A nanobody against an Aeromonas nucleoside 2-deoxyribosyltransferase

The target is a nucleoside 2-deoxyribosyltransferase from Aeromonas, or possibly one domain of it. The site is a mostly helical surface with adjoining loops, where alanines and methionines lie among polar and charged side chains.

Target sequence: MKKVFIVVPFNQLVDTQLPRYLVRELLLKREGSLVLNPAVLPLGLEESEYAKICMALLSIAQEVHFLPGWESDRVSRALHAMAQTGEQVIHLDGLVSVSASHVERGCYEQES

Starting nanobody: QVQLQESGGGLVQPGGSLRLSCAASGFDFDDYVLGWFRQAPGKEREFVAASFSYFDFTNYADSVKGRFTISTDNAKNTVYLQMNSLNSGDTAVYYCAAKHYDNVNGGRRFGSGYWGQGTQVTVSS

Here is the predicted structure of the unmutated complex.
Amino acid sequence: MKKVFIVVPFNQLVDTQLPRYLVRELLLKREGSLVLNPAVLPLGLEESEYAKICMALLSIAQEVHFLPGWESDRVSRALHAMAQTGEQVIHLDGLVSVSASHVERGCYEQES
Amino acid sequence: QVQLQESGGGLVQPGGSLRLSCAASGFDFDDYVLGWFRQAPGKEREFVAASFSYFDFTNYADSVKGRFTISTDNAKNTVYLQMNSLNSGDTAVYYCAAKHYDNVNGGRRFGSGYWGQGTQVTVSS
């Protein structure tokens, strides 16, 4: 089962109902992925605490998804930089997939 | 400007340990992801470990998890790779690398960061 980490910007955690991230999780679950979604974490964490949890999620994931707007958050930008050095498959486009072709179009990954 | 210099490589027996060091200069350690990569002869360069000290991030390749530890000493501008339980599959030239964490331009910036010259690690019985 492929583990997929969804990056949720720290500054968007109080942006209630995070529907883009919930939809991405549902679609990934339908494809058989184990989804690591930090949107379910309690509100009130400090940025450094949130960052620590998110790095742990990234470190166990095979694939990491960034939706549009991720660039506005320092934690998300640092997670992106860490993923670029690592082995995780990076998906940068924020399109909500209703088919496999849309999900694959947005993937960013290192060619061998 | 930015300079990276590896040291600590050498010949070691299987099951042994080595500690690699990378002296860095010319940038604020809190602004950069620091990493270790390795390349065996005839193979592609592969990720080993990375850290970002501002958030205390670390990440490891699956092949080294539990055996290798990346750490930093920000006062000395030095990143370390502690390598334990070495085996012949760890034989490679090890490179220290750095890239600015806030570089959000796509793949153009990755791989074009700063690199050291490499240090040889050889695990042989």
């Amino acid at each position: 089962m492929k583990k997929v980490f969804i990056v949720v910007p720290f500054n968007q955690l109080v942006d209630t109902q995070l529907p883009r991230y919930l939809v991405r999780e549902l679609l990934l679950k339908r494809e058989g992925s184990l989804v690591l979604n930090p949107a379910v974490l309690p509100l009130g964490l400090e940025e450094s605490e949130y960052a620590k949890i998110c790095m742990a999620l990234l470190s166990i994931a095979q694939e990491v998804h960034f939706l549009p707007g991720w660039e506005s958050d320092r934690v998300s930008r640092a997670l992106h930089a860490m993923a670029q050095t690592g082995e995780q498959v990076i998906h940068l486009d924020g399109l909500v997939s209703v088919s496999a072709s849309h999900v694959e179009r947005g993937c960013y990954e290192q060619e061998s | 400007q930015v300079q990276l210099q590896e040291s600590g490589g050498g010949l070691v027996q299987p099951g042994g340990s080595l500690r690699l060091s990378c002296a860095a200069s010319g940038f604020d350690f809190d602004d950069y992801v620091l990493g270790w990569f390795r390349q065996a002869p005839g193979k592609e360069r592969e990720f080993v470990a990375a850290s970002f000290s501002y958030f205390d991030f670390t990440n490891y390749a699956d092949s080294v998890k539990g055996r290798f530890t990346i750490s930093t000493d920000n006062a000395k501008n030095t990143v370390y790779l502690q390598m334990n339980s070495l085996n012949s599959g760890d034989t490679a030239v090890y490179y220290c690398a750095a890239k600015h964490y806030d570089n959000v331009n796509g793949g153009r910036r990755f791989g074009s960061g700063y690199w050291g010259q490499g240090t040889q690690v050889t695990v042989s019985s």

All structures and outcomes here come from computation, and none has been measured. Numbering is sequential along each chain. Each candidate is made from and compared with the parent, the best design so far.

The first candidate carries S112F in CDR3, where the serine has no lasting contact with the target. Predicted affinity increases, and the mutation is kept. The binder shifts, with F112 against target T85, while its K99 gains contact with target A81. The ring probably supplies packing that serine cannot, although binder F37 leaves the same threonine.

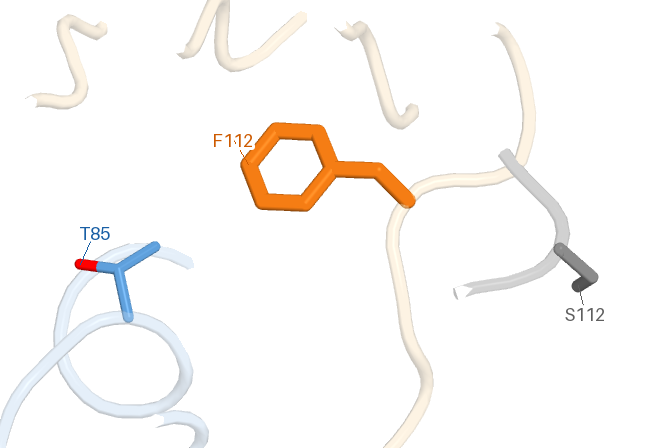
S112F beside target T85, with the old side chain gray, the new one orange and target residues blue. Dashes in these pictures mark polar contacts in a single prediction; the text goes by what most predictions agree on, which may be fewer bonds.

T58Y in CDR2 is paired with G113D in CDR3. The threonine grazes target M55 and M82, and the glycine makes no stable contact. The calculation disfavors the pair. The pose moves, but neither new residue engages further, so the contacts leave the loss unexplained.

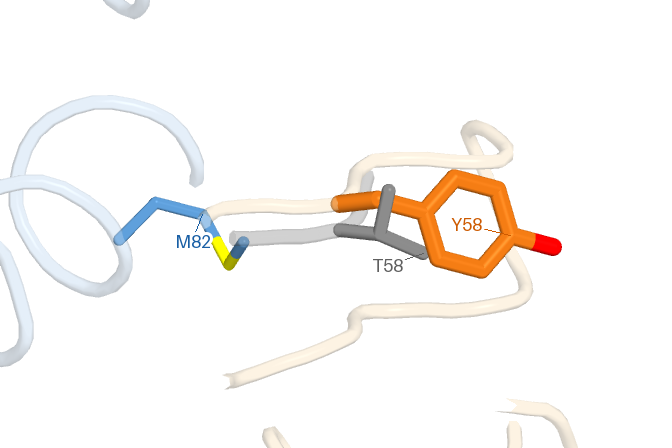
T58Y near target M82.

The next candidate combines F55N in CDR2 with G106R in CDR3. F55 rests against target E47, A51, R74, V75 and A78, whereas G106 has no regular partner. A large predicted loss follows, and the binder cannot be placed reliably. Removing a well-packed ring is a plausible cause, though the arginine may contribute.

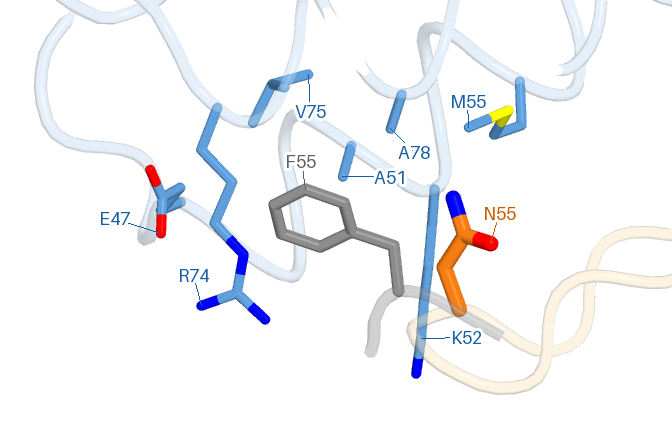
F55N among target E47, A51, R74, V75 and A78.

F52H changes a CDR2 ring that lies on target A78. Predicted affinity decreases. Histidine still meets that alanine, but the binder shifts, and its K99 loses a hydrogen bond to the backbone of target A81. A polar ring may be a poorer partner for alanine's methyl group.

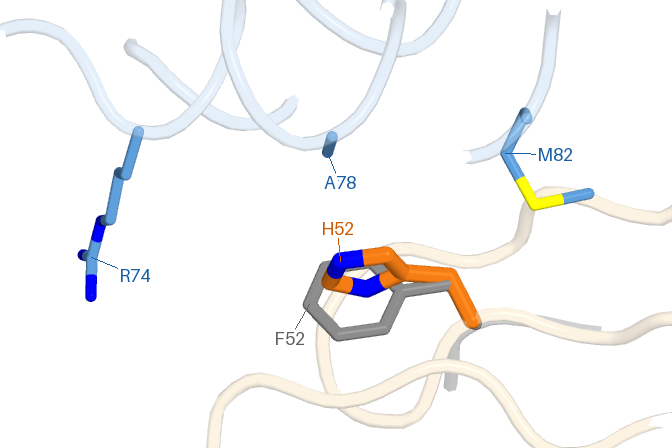
F52H with target R74, A78 and M82.

F57Y adds a hydroxyl to the CDR2 ring covering target A51, M55, A78, L79 and M82. It is strongly disfavored by the calculation, and no dependable pose emerges. This nonpolar patch may accommodate the extra bulk and polarity poorly.

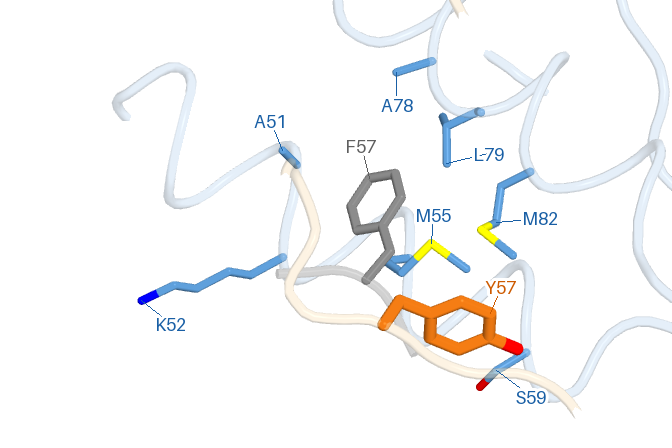
F57Y among target A51, M55, A78, L79 and M82.

D102N and V104T arrive together in CDR3. D102 packs against target R77 and forms a salt bridge with it, while V104 touches target W70. The result is a predicted gain, and this candidate becomes the parent. In an adjusted pose, N102 keeps its packing and hydrogen-bonds to the arginine, and T104 reaches target H80 as well as W70. A negative charge at 102 thus seems dispensable, but neither mutation can be credited alone.

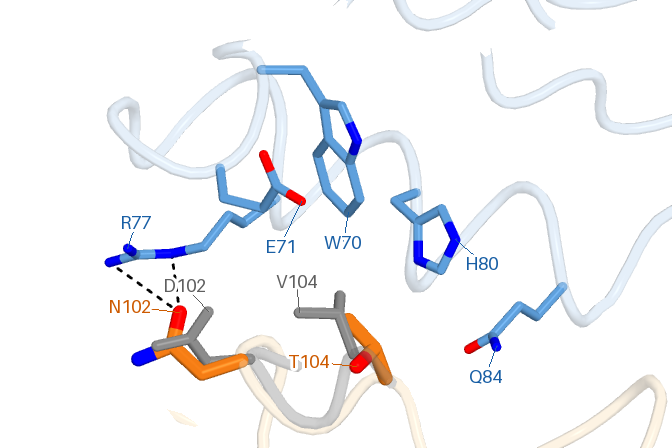
D102N and V104T with target W70, R77 and H80.

N103E alters the CDR3 residue between them, which only brushes target Q84. Predicted affinity decreases sharply. Glutamate makes the same faint contact, but the binder moves, its N59 losing a hydrogen bond to target T85 and its D62 approaching the like-charged target E87. The cost may therefore be indirect.

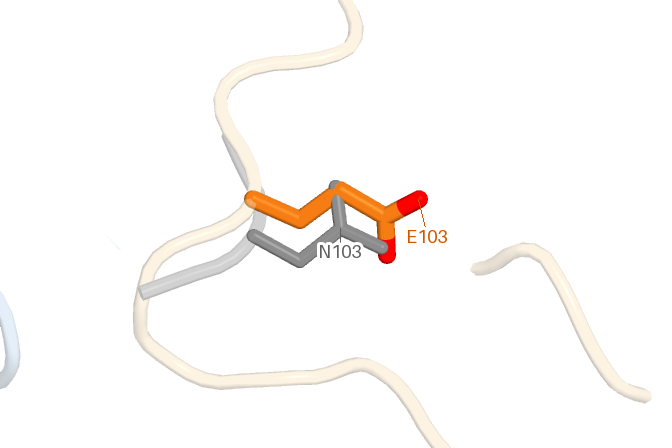
N103E, with no target residue close enough to show.

K99S shortens a CDR3 lysine that lies against target A81 and hydrogen-bonds to its backbone and to target Q84. The predicted loss is large. Serine holds none of these contacts, and the pose shifts. The lysine's length probably matters because it carries a hydrogen-bond donor all the way to the helix.

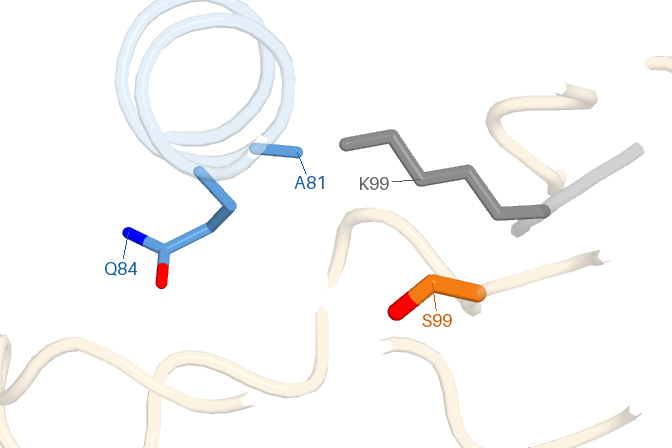
K99S with target A81 and Q84.

F55W enlarges the CDR2 ring set among target E47, A51, R74, V75 and A78. The calculation strongly disfavors it. Tryptophan retains those neighbors and adds target S48, so the contacts do not explain the result. The larger ring may simply fit less well.

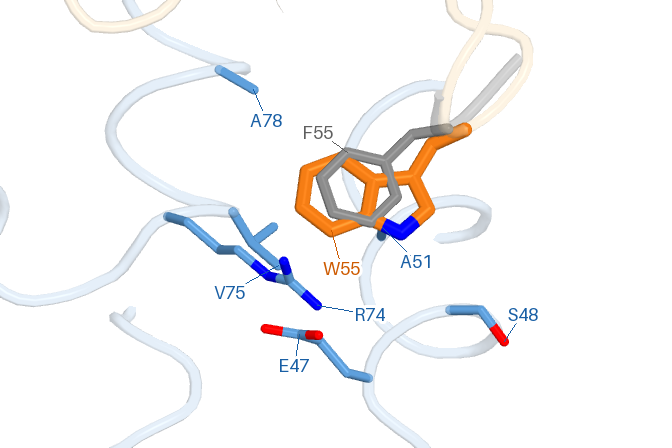
F55W among target E47, S48, A51, R74, V75 and A78.

Y101I replaces a CDR3 tyrosine that lies across target R74, R77 and A78. Predicted affinity increases, and the mutation joins the parent. Isoleucine keeps the latter two contacts but releases target R74, which trades a hydrogen bond with binder Y54 for one with the backbone of binder D30 and a salt bridge with binder D31. The smaller side chain plausibly lets this arginine pair with CDR1.

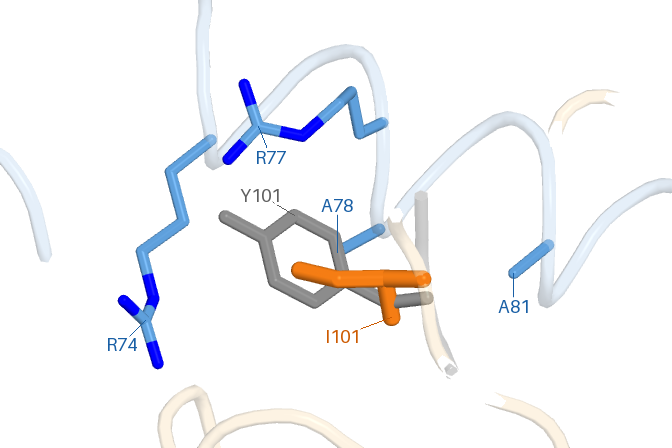
Y101I with target R74, R77, A78 and A81.

F57W returns to the phenylalanine on target A51, M55, A78, L79 and M82. It brings a large predicted loss. Tryptophan covers the same patch and hydrogen-bonds to the backbone of target A51, but binder R108 loses its hydrogen bond to target Q84, and binder R109 its salt bridge to target E87. Extra bulk in CDR2 may unsettle CDR3.

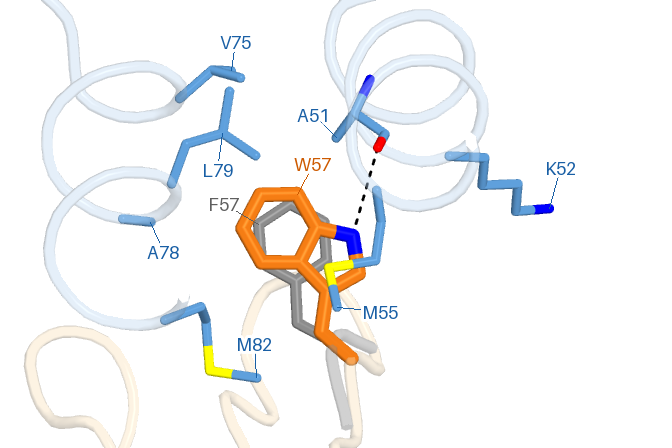
F57W among target A51, M55, A78, L79 and M82.

Another candidate joins F57Y, on that same patch, with G113H, at a glycine that now skims target E111. Predicted affinity decreases. Tyrosine bonds to the backbone of target A51, histidine finds no stable partner, and the shifted binder loses the same R108 and R109 interactions. Although the histidine's share is unknown, every variant at 57 is consistent with a preference for plain phenylalanine.

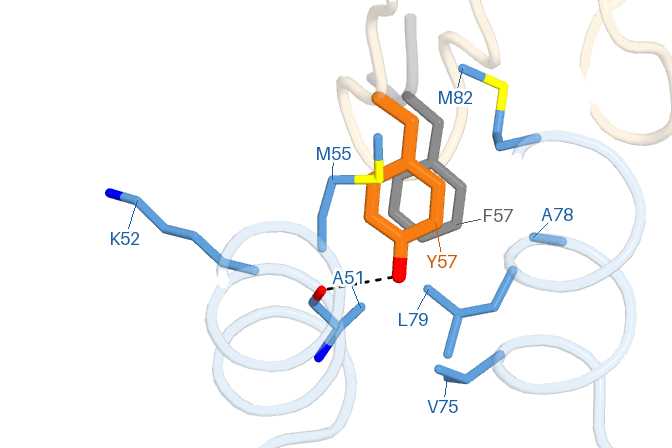
F57Y with target A51, M55, V75, A78, L79 and M82.

F110H changes a CDR3 ring in glancing contact with target Q84 and T85. Predicted affinity is about the same, and the parent stays. Histidine hydrogen-bonds to the backbone of target Q84, while the pose shifts and binder R109 loses its salt bridge. These changes may offset each other.

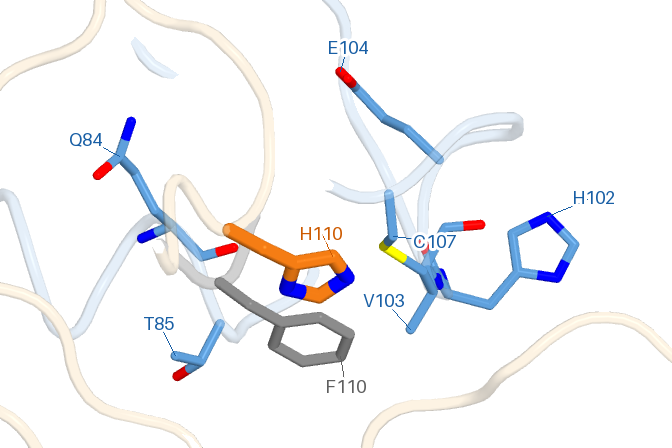
F110H near target Q84, T85 and E104.

R108G removes the side chain of a CDR3 residue that leans on target Y108 and makes a backbone hydrogen bond to target Q84. The calculation shows no clear preference, so the mutation is not kept. Both contacts disappear, as does the salt bridge from binder R109, suggesting that they contribute little overall.

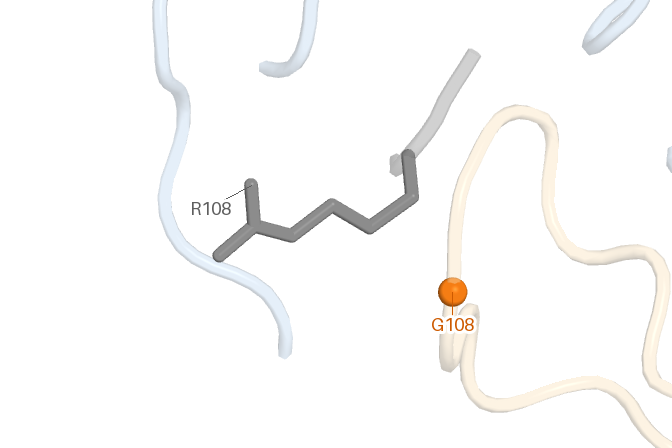
R108G, with no target residue near enough to draw.

D31M replaces the CDR1 aspartate paired with target R74. The outcome is a predicted loss. Methionine scarcely reaches the arginine, whose hydrogen bond moves from binder D30 back to binder Y54. A neutral side chain cannot form the salt bridge, which likely accounts for the cost.

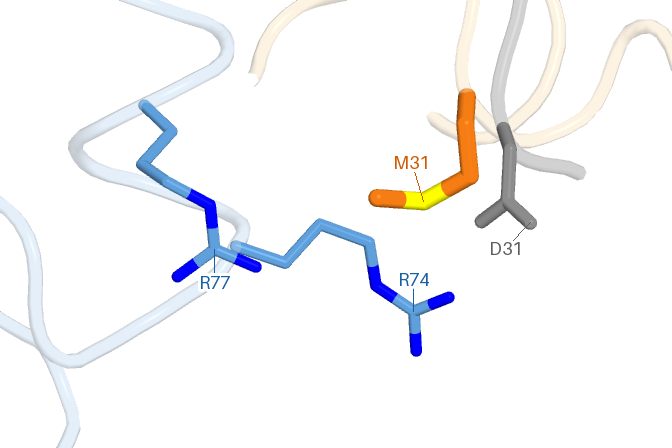
D31M near target R74 and R77.

R109L replaces the CDR3 arginine that bonds to the backbone of target G86 and pairs with target E87. Predicted affinity is essentially unchanged, and the parent is retained. Leucine makes no lasting contact, but binder A50 now meets target M82 and binder T104 gains a backbone hydrogen bond to target Q84, perhaps in compensation.

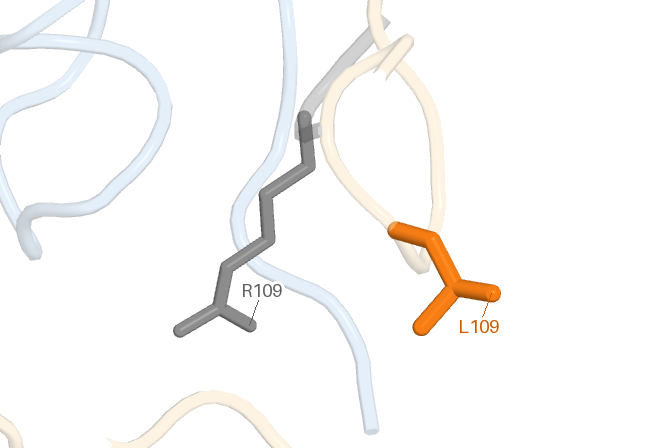
R109L, with no target residue close enough to appear.

The best design carries Y101I, D102N, V104T and S112F. It shows a large predicted gain over the start, and its interface is modelled with confidence.

Final nanobody: QVQLQESGGGLVQPGGSLRLSCAASGFDFDDYVLGWFRQAPGKEREFVAASFSYFDFTNYADSVKGRFTISTDNAKNTVYLQMNSLNSGDTAVYYCAAKHINNTNGGRRFGFGYWGQGTQVTVSS

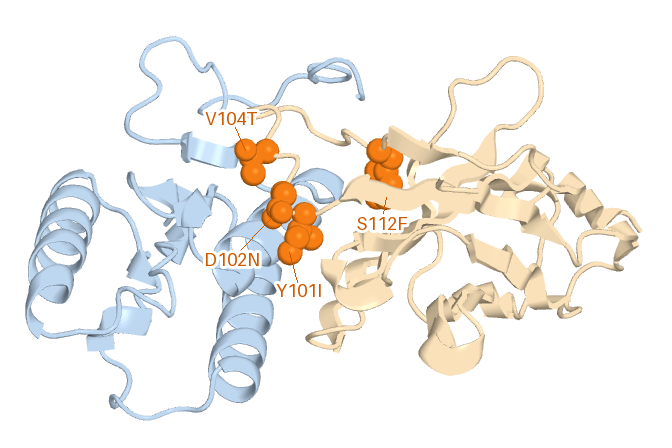
The final complex, with the target pale blue, the binder pale orange and the mutated side chains as orange spheres.

Against this target, the predictions favor a nonpolar CDR2 core of phenylalanines at 52, 55 and 57, gathered around target A78. They also favor a long hydrogen-bond donor at binder 99 for target A81 and Q84, a compact hydrophobic residue at 101, an acid at 31 facing target R74, and a ring at 112 against target T85. Binder N102 and T104 are favored as a pair, beside target R77 and W70.

Binder positions 108, 109 and 110 each tolerate the substitution tried. The calculations argue against enlarging the rings at 55 and 57, making the CDR2 core more polar, shortening binder K99, replacing the acid at 31 with methionine, or placing glutamate at 103.